# A nanobody against the helical face of a deaminase

The surface covered by this nanobody was a largely helical patch on a deaminase from Actinomycetota, possibly one domain of a larger protein. It mixed small and hydrophobic side chains with polar and acidic ones.

Target: MPFIRAWRYDVSQPVAHYSASYRAGDLLFVSGQLGLADGSLVEGVELQTAQALTNAQGVLMDHGLTLADVVKCTVFMTDIENFSTINSVYADAFGEHRPSRSAIAVKALPLGGLVEIEAIAHISSP

Starting nanobody: QVQLQESGGGLVQAGGSLRLSCAASGSIGNVLYTGWYRQAPGKEREFVAAIFRSGRTHYADSVKGRFTISRDNAKNTVYLQMNSLKPEDTAVYYCAVHKLSPNPSLYWGQGTQVTVSS

The predicted pose of the binder on its target:
Amino acid sequence: MPFIRAWRYDVSQPVAHYSASYRAGDLLFVSGQLGLADGSLVEGVELQTAQALTNAQGVLMDHGLTLADVVKCTVFMTDIENFSTINSVYADAFGEHRPSRSAIAVKALPLGGLVEIEAIAHISSP
Amino acid sequence: QVQLQESGGGLVQAGGSLRLSCAASGSIGNVLYTGWYRQAPGKEREFVAAIFRSGRTHYADSVKGRFTISRDNAKNTVYLQMNSLKPEDTAVYYCAVHKLSPNPSLYWGQGTQVTVSS
């Protein structure tokens, strides 16, 4: 069998050498999501944050999970001055759920993105 | 299966006002924001305004101070009050709902025409 265990199914055709998500035991690792809609970045950090979280939700739902199952988020941004704005949208999406989190400013993100969000979720047995 | 119906478009003279409405029906779901986008002939669709679940609002720079987005949760309706209209505001205005679930995506109405004469 292959050296890397593939997921049960592909969510979309890969555009690079990685998977949208990867299951390891009871954890689902969700690849970092940019604020892409229909192949293009939406305009501005607020909408990109909303779109990145929505994209992550889509990956989770392909596995029967939602943002409520997320146990760790990492939020990458290209400008720390955007933190409060990103945090406001993030809070709207998670509501009462408060997963553990790292938030960090980086030099750049792919495609000129302003924010990227990756997640780790816990899988409940069916 | 969220369905969006825009209304309130029309012809108005420069300096005038219009109020657009976006009524949501069907399976509305878990909505992160409702917003307005517009598309002028020969141009790309552009963001205009959004109202988030928390009630926080965001506006494109070109409309800030002239347009106001608001929401009536009891009617599942979002409004765009457009004041001090300019010929540059002429476009088809689309309501959009950004859903987190089910089926996370941006969902669009059919659009309503706004024409601002000089």
């Amino acid at each position: 069998m292959p050296f890397i265990r593939a997921w049960r199914y592909d969510v979309s055709q890969p555009v690079a050498h990685y998977s949208a998500s990867y299951r390891a035991g009871d954890l689902l690792f969700v690849s970092g999501q940019l604020g892409l809609a229909d192949g293009s970045l939406v305009e501005g950090v607020e909408l990109q944050t909303a779109q990145a979280l929505t994209n992550a939700q889509g990956v989770l739902m392909d596995h029967g999970l939602t943002l409520a199952d997320v146990v760790k988020c990492t939020v990458f941004m290209t400008d720390i001055e955007n933190f409060s704005t990103i945090n406001s949208v993030y809070a709207d999406a998670f509501g009462e759920h408060r997963p553990s989190r790292s938030a960090i400013a980086v030099k750049a993100l792919p495609l000129g993105g302003l924010v990227e969000i990756e997640a780790i979720a816990h899988i409940s047995s069916p | 299966q969220v369905q969006l119906q825009e209304s309130g478009g029309g012809l108005v003279q420069a300096g005038g006002s219009l109020r657009l409405s976006c009524a949501a029906s069907g399976s509305i779901g878990n909505v992160l924001y409702t917003g307005w986008y517009r598309q002028a002939p020969g141009k790309e669709r552009e963001f205009v305004a959004a109202i988030f679940r928390s009630g926080r609002t965001h506006y494109a720079d070109s409309v800030k101070g002239r347009f106001t987005i608001s929401r009536d949760n009891a009617k599942n309706t979002v409004y765009l009050q457009m004041n001090s209209l300019k010929p540059e505001d002429t476009a088809v205005y689309y309501c959009a709902v950004h859903k987190l679930s089910p089926n996370p995506s941006l969902y669009w109405g059919q659009g309503t025409q706004v024409t601002v004469s000089s």

Numbering runs sequentially along each chain, not by an antibody scheme. All structures and effects came from computational prediction, with nothing measured in a laboratory.

Initially, CDR1 lay against target Leu47, Ala50, Asp92 and Ala93, CDR2 spanned Glu46 to Asp92, and CDR3 followed the helix from Ala50 to Met61. Each mutant carried one substitution in the nanobody and was compared with the baseline, the best design up to that point.

## CDR3 along the target helix

P104H replaced a proline that rested on target Gln57 and Met61. The mutant was predicted to bind worse, and the baseline stood. No reliable pose emerged, so the cause was uncertain, though proline's rigid ring may have helped shape the loop.

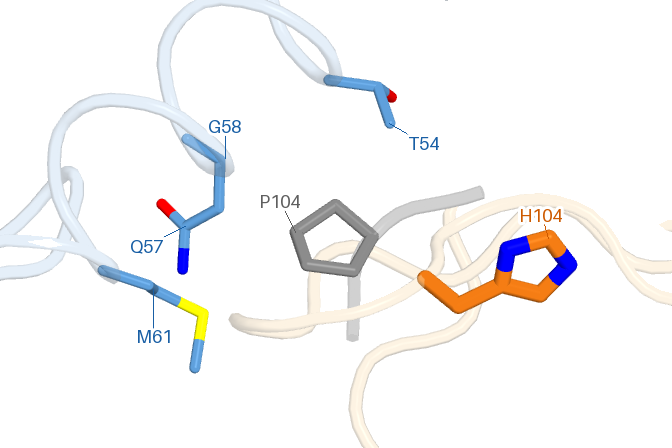
P104H laid onto the earlier pose near target Gln57 and Met61, with the old side chain gray, the new one orange and target residues blue. Each close-up shows one of several predicted models, with close polar atoms joined by dashes; the text goes by what most predictions agree on, which may be fewer bonds.

P102R changed a proline that only grazed target Met61. This substitution was expected to enhance affinity and entered the baseline. Arg102 formed a salt bridge with target Asp62, which probably outweighed the packing lost by binder Pro104 on Gln57 and Met61 and by binder His98 on Thr54.

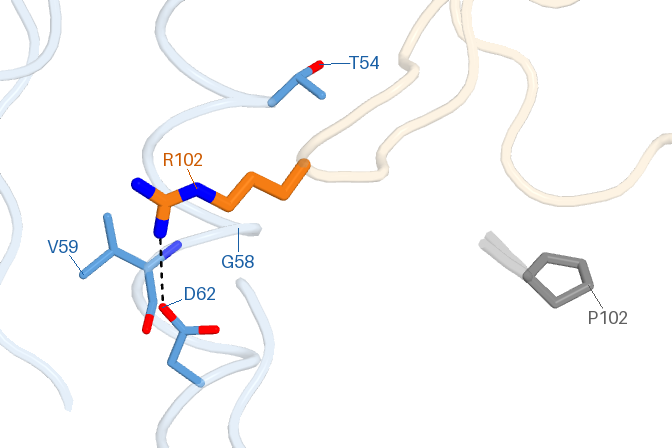
P102R near target Gly58 and Asp62, with the old binder laid onto the new pose.

H98L removed a histidine that lay against target Ala50 and Gln51 and hydrogen-bonded to Thr54. Predicted binding was about the same, so histidine stayed. Leucine packed against the same residues, while binder Arg53 and Arg102 gained hydrogen bonds to the target backbone. The bond to Thr54 appeared replaceable.

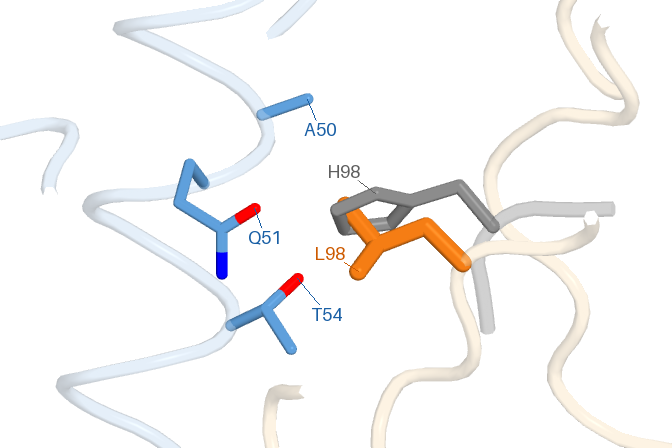
H98L beside target Ala50, Gln51 and Thr54.

S101D altered a serine in faint contact with target Thr54. The mutant was predicted to bind better and became the baseline. Asp101 itself only brushed Thr54 and Met61, but binder Asn103 gained hydrogen bonds to target Gln51 and Asn55. The benefit was probably indirect, through the shape of the loop.

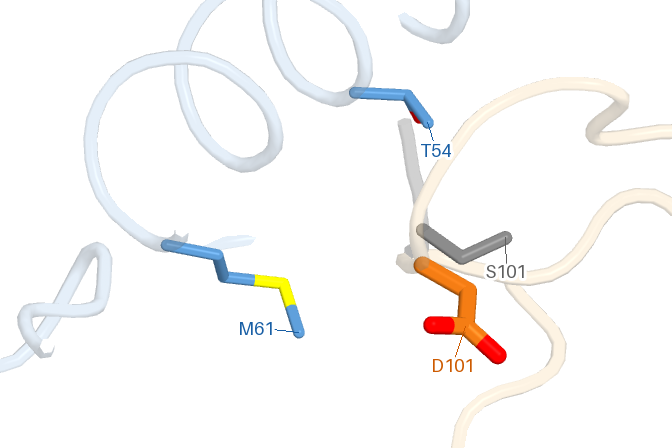
S101D near target Thr54 and Met61.

R102D reversed the charge of the arginine, which in this baseline leaned on target Met61. It was expected to reduce affinity sharply and was discarded. Asp102 made no lasting contact, binder Asn103 lost its hydrogen bonds, and binder Leu100 lost its packing on Gln57. A short acidic side chain plausibly suited neither Met61 nor the negative charge of nearby Asp62.

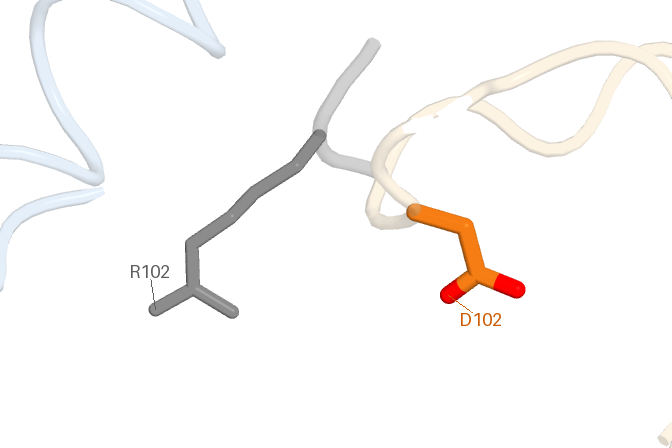
R102D, with the old binder laid onto the new pose and no target residue close enough to draw.

R102F put an aromatic ring in place of the same arginine against target Met61. This mutant was predicted to bind far worse and was dropped. Phenylalanine still touched Met61, yet the hydrogen bonds from binder Asn103 and Ser105 disappeared. Packing on methionine was apparently no substitute for arginine's reach and charge.

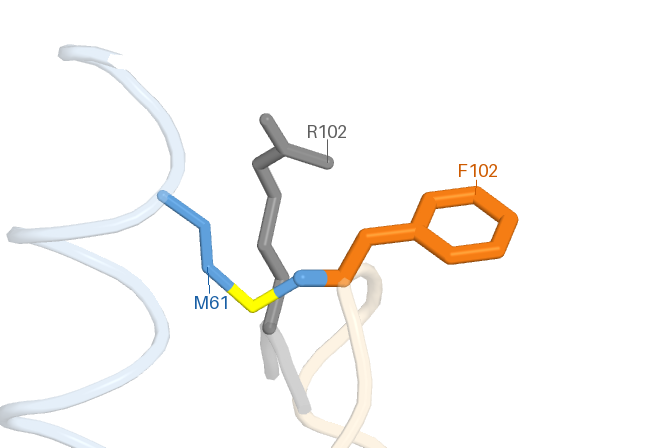
R102F beside target Met61, with the old binder laid onto the new pose.

## CDR2 and CDR1 between Glu46 and Ala93

F52M exchanged a CDR2 phenylalanine that sat on target Glu46, Leu47 and Val89. A large reduction in affinity was expected, and phenylalanine was retained. The complex could not be modelled with confidence. Perhaps flexible methionine could not reproduce the broad, rigid face of the ring.

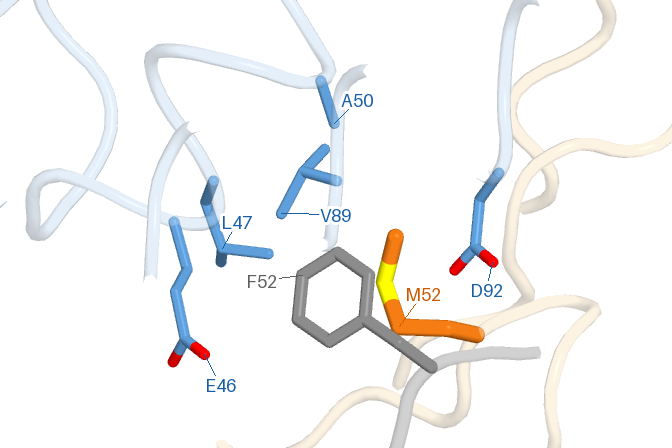
F52M among target Glu46, Leu47 and Val89.

R56Q replaced a CDR2 arginine that packed against and hydrogen-bonded to target Thr85 and Ser88. Expected affinity was essentially unchanged, as was the baseline. Glutamine kept only a hydrogen bond to Ser88, suggesting that neither the charge nor the contact with Thr85 was essential.

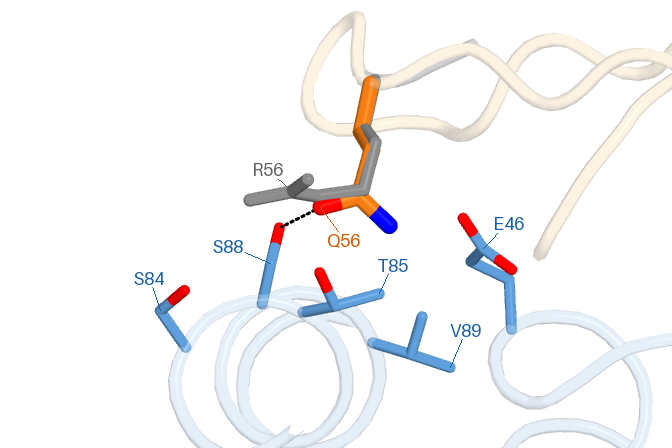
R56Q near target Thr85 and Ser88.

L32E introduced an acid where a CDR1 leucine nestled against target Ala50, Asp92 and Ala93. The mutant was predicted to bind much worse and was set aside. It yielded no dependable pose. Burying a carboxylate against alanines, next to another carboxylate, would likely be costly.

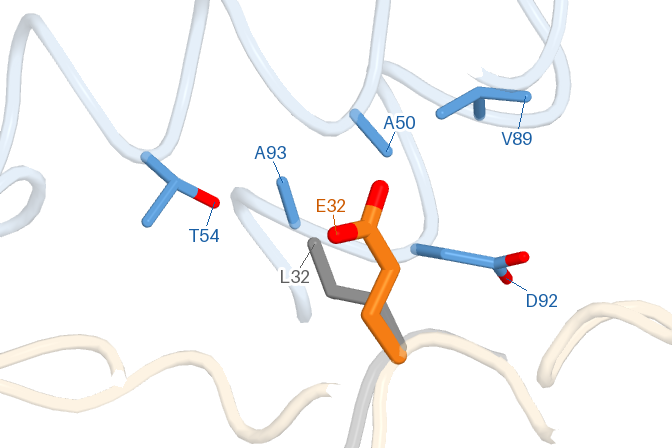
L32E laid onto the earlier pose near target Ala50, Asp92 and Ala93.

S54P changed a CDR2 serine that hydrogen-bonded to target Asp92 through both side chain and backbone. It was expected to reduce affinity greatly, so serine remained. Proline merely packed on Asp92. Binder Arg53 gained a salt bridge there, but binder Leu32, His58 and Asn103 all lost contacts. Proline cannot donate hydrogen bonds, but the scattered changes suggested that its constrained backbone may also have disturbed the fit.

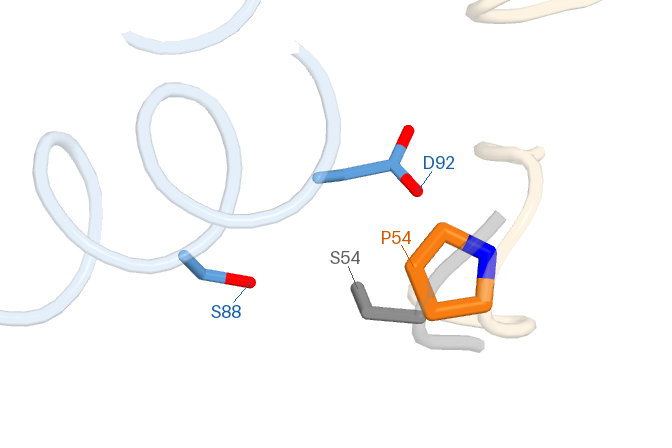
S54P beside target Ser88 and Asp92.

G29S added a side chain at a CDR1 glycine with no persistent target contact. The mutant was predicted to bind about equally well and was not adopted. Serine also stayed clear of the target, which probably explained the indifference.

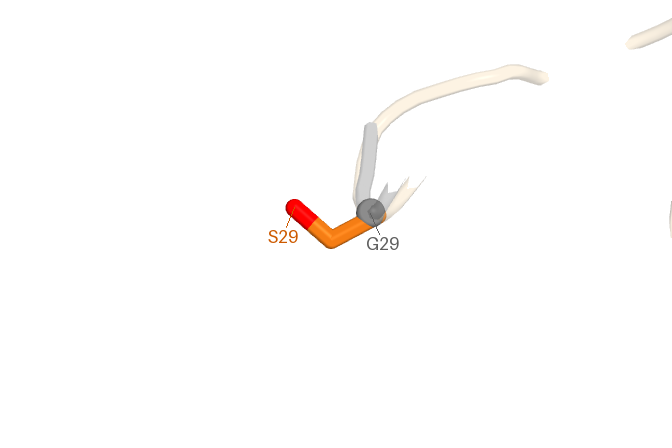
G29S, with no target residue close enough to draw.

## CDR3 between Thr54 and Leu67

L100F enlarged a leucine lodged among target Thr54, Gln57, Leu67 and Ala93. Binding was predicted to be far worse, and leucine was kept. The ring reached the same residues plus Leu53, but binder Asn103 lost its hydrogen bonds to Gln51 and Asn55. The extra bulk may have displaced the loop.

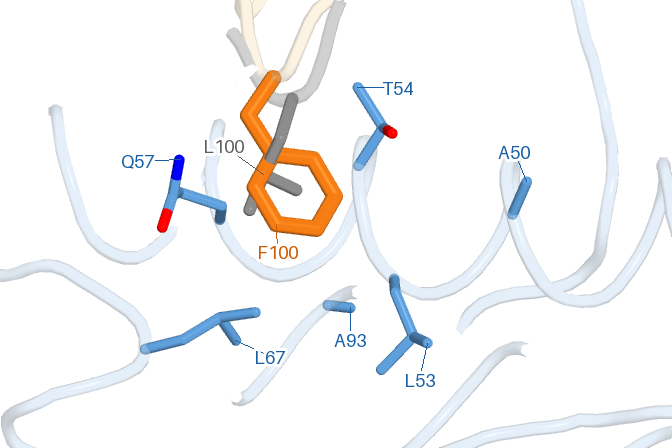
L100F among target Leu53, Thr54, Gln57, Leu67 and Ala93.

R102L swapped the arginine lying on target Met61 for a shorter, aliphatic residue. A steep fall in affinity was expected, leaving the baseline as it was. Leucine only skimmed target Thr54 and Gly58, and the Asn103 bonds vanished again. Together with proline, aspartate and phenylalanine, this pointed to a preference for a long, positive side chain.

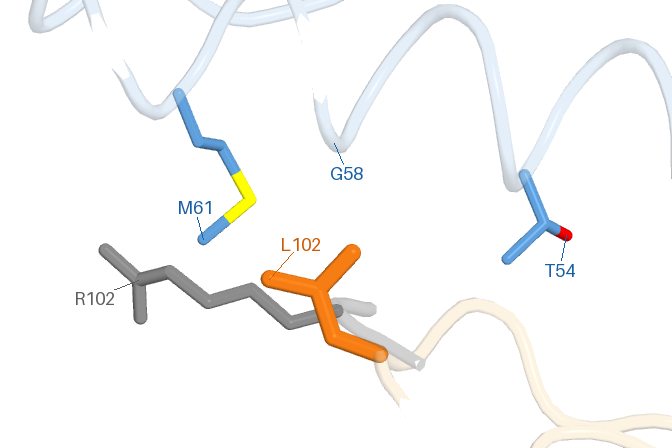
R102L near target Thr54, Gly58 and Met61.

## Around the acidic residues Glu46 and Asp92

H58V replaced a CDR2 histidine that both packed on and hydrogen-bonded to target Glu46. The mutant was predicted to bind better and took over as the baseline. Valine kept the packing without the hydrogen bond, so the contacts did not explain the gain. One possibility was valine's general preference for β-strands.

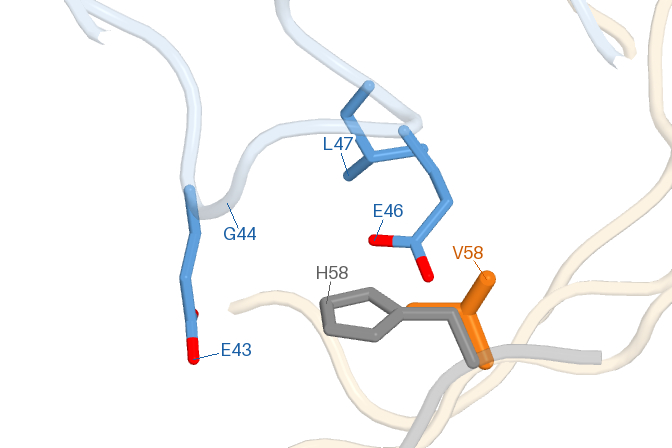
H58V near target Glu46 and Leu47.

L32F offered a larger hydrophobic residue in place of the leucine on target Ala50, Asp92 and Ala93. It was expected to reduce affinity substantially and was not kept. Phenylalanine additionally touched Val89, and binder Phe47 and Arg53 gained contacts, but binder Arg56, His98 and Leu100 lost packing. The site seemed selective for size as well as polarity.

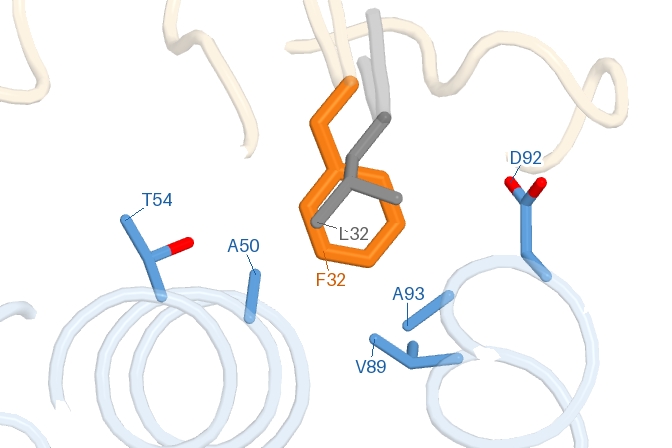
L32F among target Ala50, Val89, Asp92 and Ala93.

S54T added a methyl group to the serine, now hydrogen-bonded to target Ser88 and Asp92. No appreciable change in binding was predicted, and serine stayed. Threonine simply packed on Asp92, while binder Arg53 gained a salt bridge to it and binder Leu32 lost touch with it. Because serine's hydrogen bonds proved dispensable here, proline's penalty more likely came from backbone geometry.

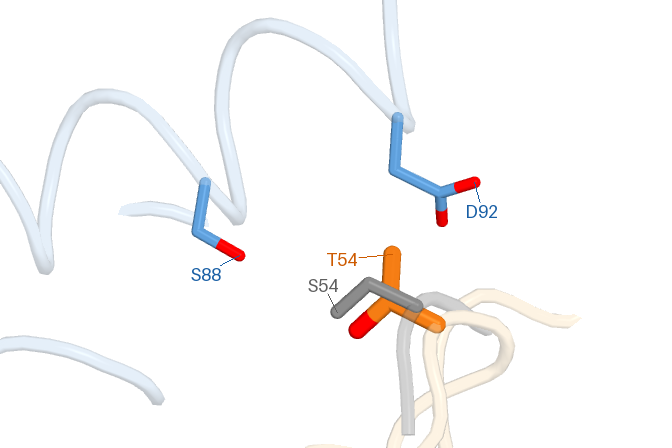
S54T beside target Ser88 and Asp92.

## The Leu67 and Ala93 pocket

L100D placed a charge where leucine packed on target Thr54, Gln57, Leu67 and Ala93 and made a backbone hydrogen bond to Gln57. The mutant was predicted to bind much worse and was passed over. No trustworthy pose was found. Aspartate would probably give up both hydrophobic packing and its surrounding water in this pocket.

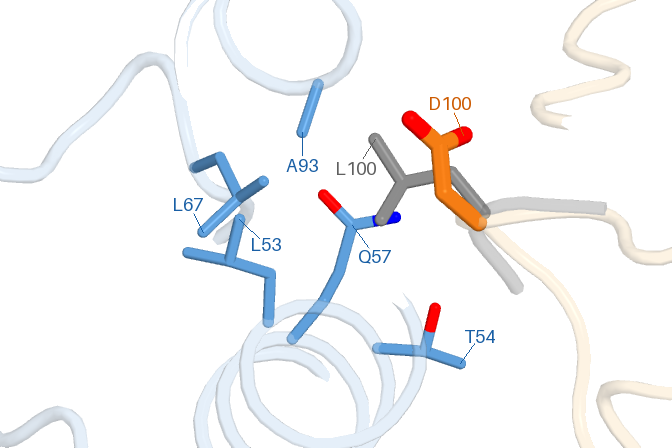
L100D among target Thr54, Gln57, Leu67 and Ala93.

## What this surface asks of a binder

The best design combined H58V, S101D and P102R. It had a confidently modelled interface and was predicted to bind far better than the starting nanobody.

Final nanobody: QVQLQESGGGLVQAGGSLRLSCAASGSIGNVLYTGWYRQAPGKEREFVAAIFRSGRTVYADSVKGRFTISRDNAKNTVYLQMNSLKPEDTAVYYCAVHKLDRNPSLYWGQGTQVTVSS

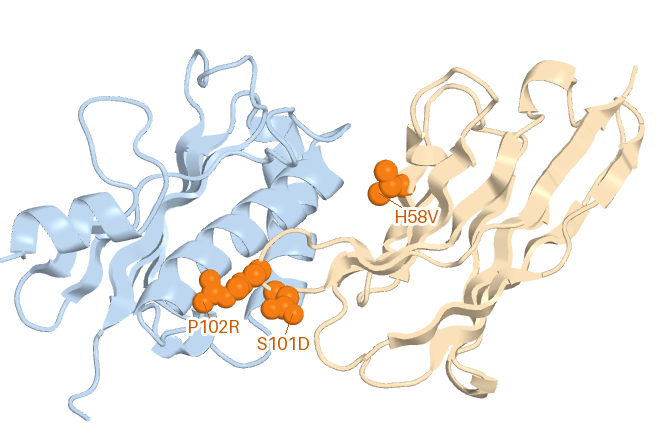
The final complex, with the target pale blue, the binder pale orange and side chains that differ from the start as orange spheres.

The predictions favored closely fitted hydrophobic anchors on the binder: Leu32 against target Ala50 and Ala93, Phe52 against Leu47 and Val89, and Leu100 against Leu67 and Ala93. Along the target helix, they favored Arg102, which in the final model packed on Met61 and formed a salt bridge with Asp62. They also favored Asp101, which appeared to position binder Asn103 for hydrogen bonding to Gln51 and Asn55, and valine over histidine at binder position 58, beside target Glu46.

Binder positions 29, 54, 56 and 98 tolerated serine, threonine, glutamine and leucine, respectively. The predictions argued against acidic or aromatic replacements for Leu32 and Leu100, methionine at 52, proline at 54, histidine at 104, and acidic or hydrophobic replacements for Arg102. Above all, they favored side chains that fitted their own sites while leaving the hydrogen bonds of CDR3 intact.